# Tuning a minibinder against a bacterial DNA repair protein

The target was a bacterial methylated-DNA--protein-cysteine methyltransferase, and the binder was a helical protein of 84 residues.

Target sequence: MTAGSFTHLDTPLGRLLLTADQDGTLTSLHCARDVPAGLREDPEPFAAAREQLDAYFAGELRAFRLPLRAPGTEFRRRVWAALDEVPYGSTLTYGELAARIGAPRAAVRAVGGALGANPLLIVRPCHRVIGADGSLTGYAGGLDRKIRLLTLEGALRG

Starting design: SIEELFLEMDEEDLELLIELAEDHDEVRAIFKDYLEFLKENKGKGSKEDYEIFFEAIEEMIEDFNEEKLEYFFKILEKVKKRKR

Predicted complex (target, then binder):
């Protein structure tokens, strides 16, 4: 069993569950209720994440600087790398994200799948990707939370 | 491999696959995506375009259970065999 750790963090989006590996590298951030088996509750590895998330929700931080580890397929890694470059307060469409990784238009559904597989909500900004018609379409943390994140960042108009 | 099977399929083959997969929405969607890819890139797609698209197909089947994967390959092989 891994010697990884977890903690909870109360935020304006509700209670988040954070996990990290033995080295303290963040491995997941989400709204799930169940703690994965074999993790030890320990807030110490999460001090930087807590500080940065607090500043983010206060509107004082626009870019996270945290070590992240999320294994995935080669396609997921392409999508997540491009996602990490989407700036605070900006959005782009699924098609635009596909174009950034050189993927053909026919691969846009797979881009959506890779975004849904993102284990690191907020810090890896999948909430910034929207439908071509401006619709929010979906979010692993729920559409209400996606709206709140985009509103906080000033990315929603009107 | 997925790449080998798909590279042997033309648009007519994919239309047949789409009909065969009528009751399997996720499988059917993959064949529709590849048909769109072929129409968009016919004779113009680079090797890299195909490589990235096949990575995308692998992503789309990543969460298939064993039964769905077996079905997916079974109908691909069935259409391949009809071409001889």
């Amino acid at each position: 069993m891994t010697a990884g750790s977890f903690t909870h963090l109360d935020t304006p989006l509700g209670r988040l569950l954070l996990t990290a590996d033995q080295d303290g590298t963040l491995t997941s951030l989400h709204c799930a209720r169940d703690v994965p088996a074999g993790l030890r509750e320990d807030p110490e590895p999460f001090a930087a994440a807590r500080e940065q998330l607090d500043a983010y929700f206060a509107g004082e931080l626009r870019a996270f600087r945290l070590p992240l580890r999320a294994p995935g397929t080669e396609f997921r890694r392409r999508v997540w790398a491009a996602l990490d470059e989407v700036p605070y307060g900006s959005t782009l469409t699924y098609g635009e994200l596909a174009a950034r990784i050189g993927a053909p238009r026919a691969a846009v559904r797979a881009v959506g799948g890779a975004l849904g597989a993102n284990p690191l909500l907020i810090v890896r900004p999948c909430h910034r990707v929207i439908g071509a018609d401006g619709s929010l379409t979906g979010y692993a943390g729920g559409l209400d939370r996606k709206i709140r994140l985009l509103t906080l960042e000033g990315a929603l108009r009107g | 491999s997925i790449e080998e099977l798909f590279l042997e399929m033309d648009e007519e083959d994919l239309e047949l696959l789409i009909e065969l997969a009528e009751d399997h929405d996720e499988v059917r969607a993959i064949f529709k995506d590849y048909l769109e890819f072929l129409k968009e890139n016919k004779g113009k797609g680079s090797k890299e375009d195909y490589e990235i698209f096949f990575e995308a197909i692998e992503e789309m089947i990543e969460d298939f259970n064993e039964e769905k994967l077996e079905y997916f390959f079974k109908i691909l092989e069935k259409v391949k065999k009809r071409k001889r």

The starting design met the target with its third and fourth helices. On helix 3, Asp33 and Glu36 formed salt bridges with the target's Arg109 and Arg105, while Phe37 rested on its Pro104. On helix 4, Ile52, Phe53, Ala56 and Met60 covered a largely nonpolar target surface made of Phe75, Gly102, Ala103, Pro104, Ala106, Ala107 and Ala110. Beside them, the binder's Glu55 and Glu59 paired with the target's Arg78 and Arg76.

All structures and outcomes here were computed, and none was checked by experiment.

## Mutant 1: A29L and E59D

With A29L and E59D together, computed binding went up sharply. The binder's Ala29, on helix 3, had only grazed the target's Arg109, whereas leucine lay against it. An arginine's long hydrocarbon stem can make a good partner for a nonpolar side chain.

On helix 4, the shorter Asp59 kept glutamate's hydrogen bond to the target's Thr73, its salt bridge with Arg76 and its contact with Phe75, and it now packed against Thr73 too. The binder's Asp63 also gained a salt bridge with Arg76, and its Ile52 reached the target's Pro104. Neither mutation was tested alone, so the credit could not be divided. Both were carried forward.

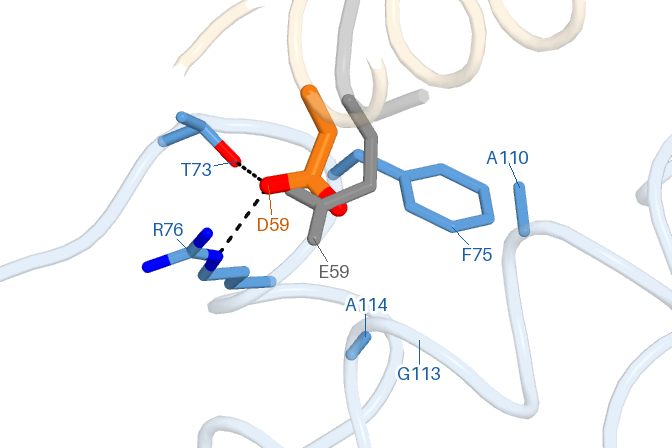
E59D near the target's Thr73, Phe75 and Arg76, with the old side chain in gray, the new one in orange and target residues in blue. The close-ups each come from a single predicted structure, whose polar contacts are dashed; the discussion ignores those that don't recur across predictions.

## Mutant 2: E36D

E36D scored level with the best design so far. Glu36, on helix 3, had leaned on the target's Ala106, and the shorter aspartate hardly reached it. That contact apparently mattered little, and Glu36 stayed.

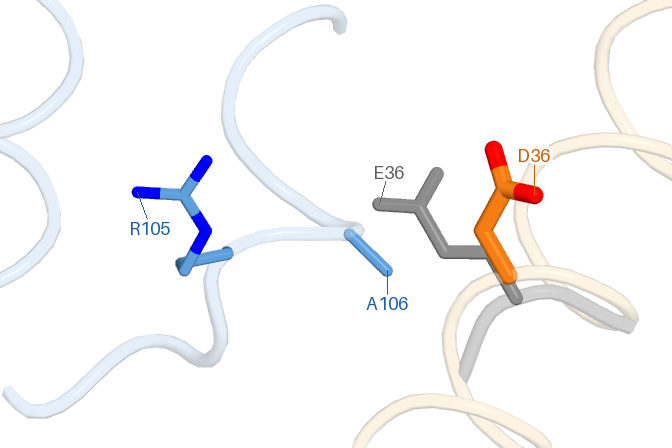
E36D beside the target's Arg105 and Ala106.

## Mutant 3: E40I

The E40I mutant was predicted to bind more weakly. Glu40, also on helix 3, had touched the target's Arg105 and hydrogen-bonded to the backbone of Arg105 and Ala106. Isoleucine kept the nonpolar contact, but its side chain cannot form hydrogen bonds. This spot probably suited a polar group better, and the mutation was dropped.

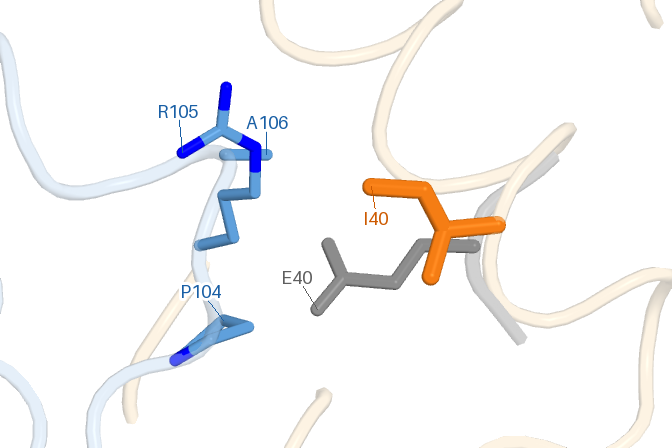
E40I with the target's Pro104, Arg105 and Ala106.

## Mutant 4: F53W and D63Y

Combining F53W with D63Y left computed binding about where it was. On helix 4, Trp53 covered the target's Pro104 and Ala106, as phenylalanine had, and extended to Ala107. In the loop after that helix, Tyr63 replaced aspartate's salt bridge to the target's Arg76 with a hydrogen bond.

Elsewhere, the binder's Ile30 and Asp49 picked up packing contacts, while its Glu36, Glu40 and Met60 lost theirs. Gains and losses may have cancelled out. Neither mutation was kept.

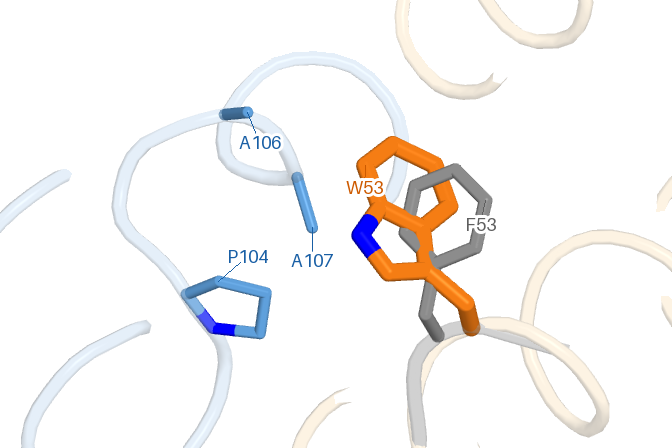
F53W next to the target's Pro104, Ala106 and Ala107.

## Mutant 5: D33E

D33E was strongly disfavored by the calculation. Both aspartate and glutamate at this helix 3 position formed a salt bridge with the target's Arg109, so the contacts alone did not explain the drop. Perhaps the extra methylene group made the pairing strained or less well ordered. Asp33 was retained.

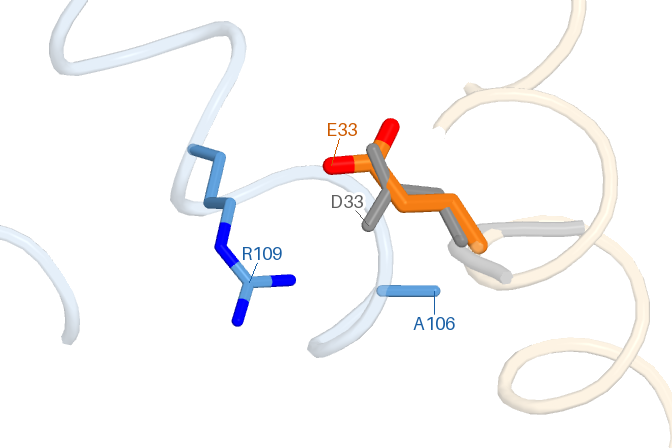
D33E near the target's Ala106 and Arg109.

## Mutant 6: F53M

The F53M mutant was expected to be a stronger binder. Methionine preserved phenylalanine's contacts with the target's Pro104 and Ala106 and added Ala107, while the neighboring binder residue, Ile52, gained contact with the target's Phe75.

A flexible chain may settle over proline and alanines more easily than a rigid ring. Tryptophan had reached the same residues with no net benefit, although D63Y clouded that comparison. F53M joined A29L and E59D in the best design so far.

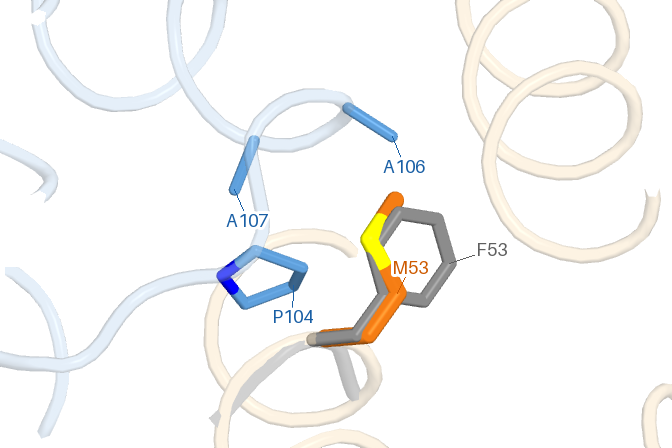
F53M against the target's Pro104, Ala106 and Ala107.

## Mutant 7: M60E

M60E was neither favored nor disfavored by the calculation. Like methionine, glutamate at this helix 4 position rested on the target's Ala110, and it added a salt bridge with Arg109. That arginine already had the binder's Asp33 as a partner, and the cost of pulling another charge out of water may have offset any gain. Met60 remained.

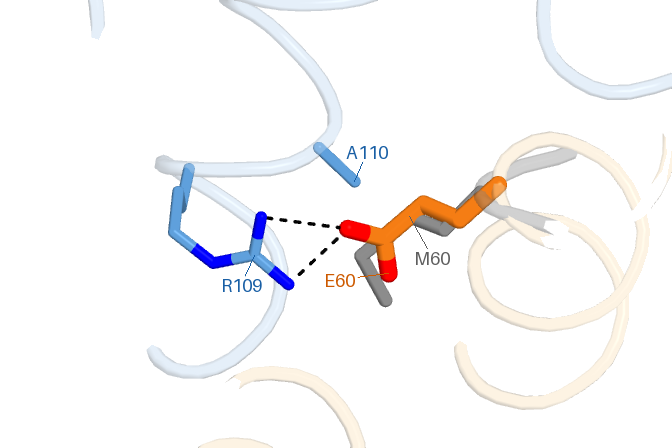
M60E with the target's Arg109 and Ala110.

## Mutant 8: D33S

D33S scored far below the best design so far. The model could not place this mutant on the target with any confidence, so its contacts could not be read. Serine is small and uncharged and cannot reproduce aspartate's salt bridge with the target's Arg109. Together with D33E, this suggested that the position needed both the charge and the length of aspartate, which was kept.

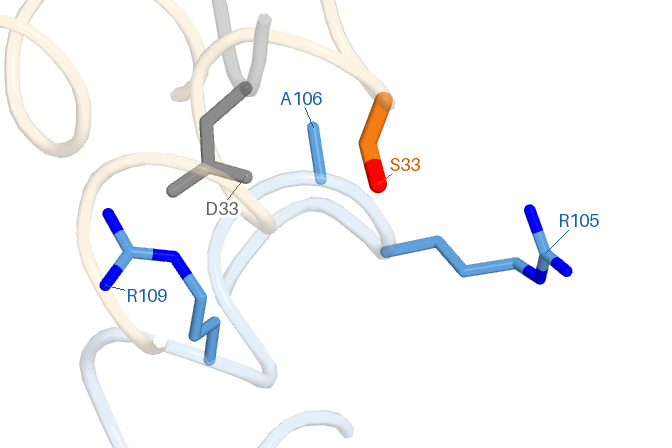
D33S, laid onto the earlier design's pose, near the target's Arg105, Ala106 and Arg109.

## Mutant 9: I52R

Computed binding went down with I52R. Ile52, on helix 4, had nestled among the target's Phe75, Arg78, Gly102, Ala103 and Pro104. Arginine lost touch with Phe75 and Pro104 and brought a positive charge close to Arg78. Poorer packing and repulsion probably both contributed, and the mutation was discarded.

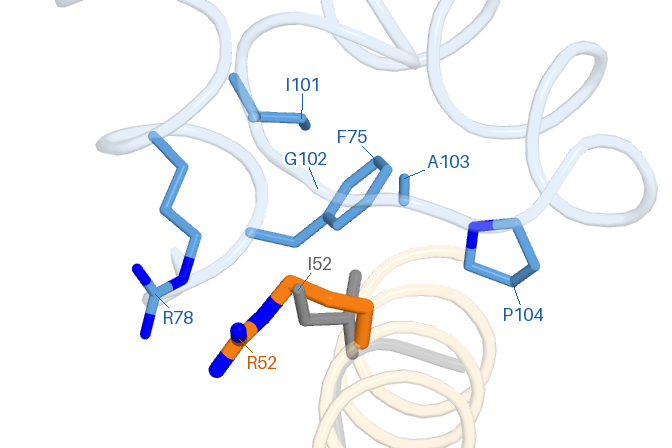
I52R among the target's Phe75, Arg78, Gly102, Ala103 and Pro104.

## Mutant 10: E48K and M60E

The mutant carrying E48K and M60E was predicted to bind about as tightly as the best design so far. Position 48, on helix 4, had no lasting contact with the target as either glutamate or lysine. Glu60 again touched the target's Ala110 and paired with Arg109, and the binder's Glu51 gained a salt bridge with the target's Arg78. The added charge pairs brought no net benefit, and neither mutation was adopted.

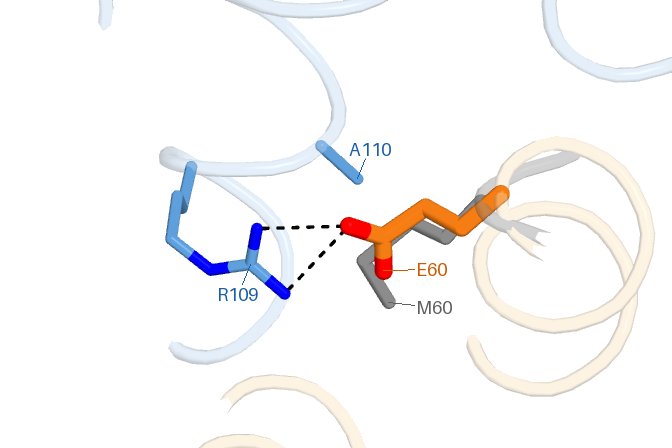
M60E beside the target's Arg109 and Ala110.

## Mutant 11: E55N and A56V

With E55N and A56V, the design was expected to be a much weaker binder. Glu55, on helix 4, had lain against the target's Glu74 and Phe75 and formed a salt bridge with Arg78. Asparagine removed the like-charge encounter with Glu74, but it only brushed these residues and lost the salt bridge.

Val56 kept alanine's contact with the target's Phe75 and also reached Ala110. The binder shifted on the target, and its Met60 came away from Ala110. The lost salt bridge, crowding by valine, or both could have been responsible. The pair was set aside.

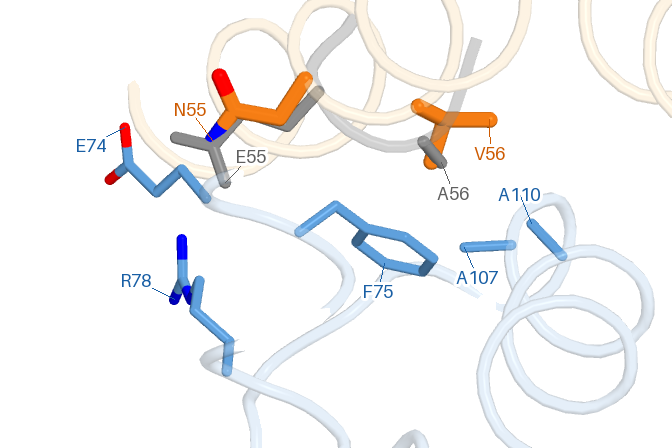
E55N and A56V with the target's Glu74, Phe75, Arg78, Ala107 and Ala110.

## Mutant 12: K81R

K81R made no real difference to computed binding. This swap on helix 5 preserved the positive charge, and neither side chain engaged the target consistently. Lys81 stayed.

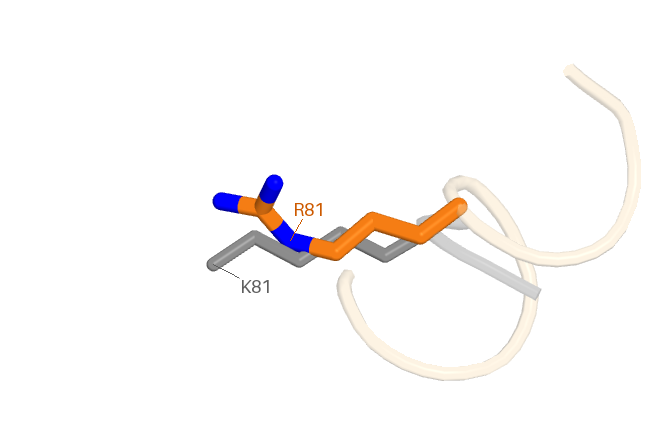
K81R, with no target residue close enough to be drawn.

## Mutant 13: E3K and M60E

Together, E3K and M60E scored about the same as the best design so far. Position 3, on helix 1, made no persistent target contact with either charge. Glu60 once more rested on the target's Ala110 and paired with Arg109, matching its neutral showing alone. Neither mutation was carried forward.

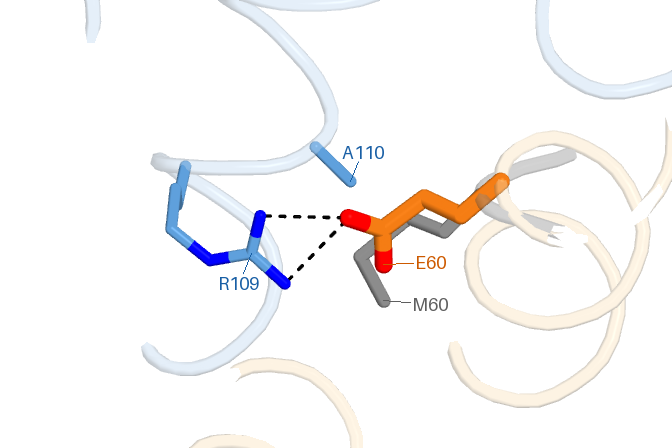
M60E near the target's Arg109 and Ala110.

## Mutant 14: E40Q

For E40Q, computed binding held steady. In the best design so far, Glu40 simply lay against the target's Arg105, and glutamine only skimmed Arg105 and Ala106. Since glutamine was tolerated where isoleucine had scored lower, polarity or shape seemed to matter more here than charge. Glu40 was left in place.

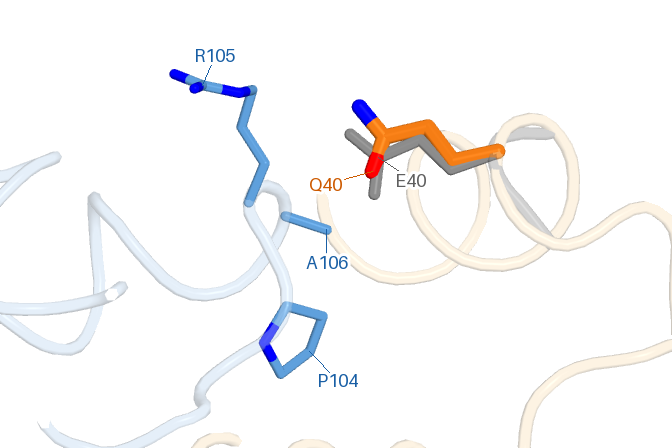
E40Q beside the target's Pro104, Arg105 and Ala106.

## Mutant 15: H24N

The H24N mutant was expected to be an equally strong binder. Neither histidine nor asparagine at this loop position stayed in contact with the target. The binder's Glu55 no longer sat close to the like charge of the target's Glu74, but that brought no evident reward, and His24 was kept.

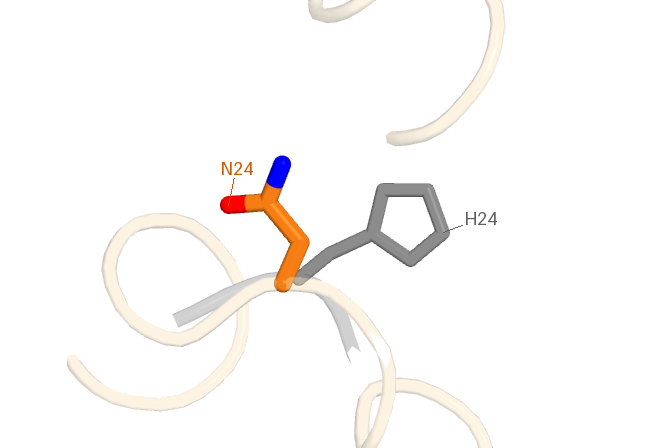
H24N, with no target residue near enough to be shown.

## The final design

The best design overall was mutant 6, carrying A29L, E59D and F53M. It was predicted to bind far more tightly than the starting design, and its interface was modelled with confidence.

Final design: SIEELFLEMDEEDLELLIELAEDHDEVRLIFKDYLEFLKENKGKGSKEDYEIMFEAIEDMIEDFNEEKLEYFFKILEKVKKRKR

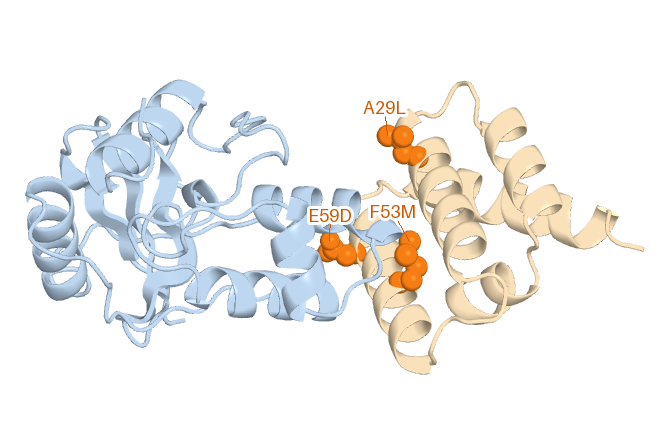
The final complex, with the target in pale blue, the binder in pale orange and the side chains that differ from the start as orange spheres.

## What this target wants from a binder

The predictions favored a nonpolar center bordered by acidic side chains facing the target's arginines. In the center, the binder's Phe37, Ile52, Met53 and Ala56 covered the target's Phe75 and the stretch from Gly102 to Ala107. Methionine was preferred to phenylalanine at position 53, and isoleucine to arginine at 52.

At the border, the calculation favored aspartate specifically at binder position 33, opposite the target's Arg109. It also favored Leu29 against Arg109 and Asp59 against Thr73 and Arg76, though only as a tested pair. Glu55 with Ala56, beside the target's Arg78 and Phe75, was worth preserving, and position 40 did best with a polar side chain. Positions 36 and 60 tolerated the substitutions tried.

The changes to avoid, by these predictions, were lengthening or neutralizing Asp33, putting a positive charge at 52, placing isoleucine at 40, and combining Asn55 with Val56. Extra salt bridges and swaps away from the interface offered no computed gain by themselves.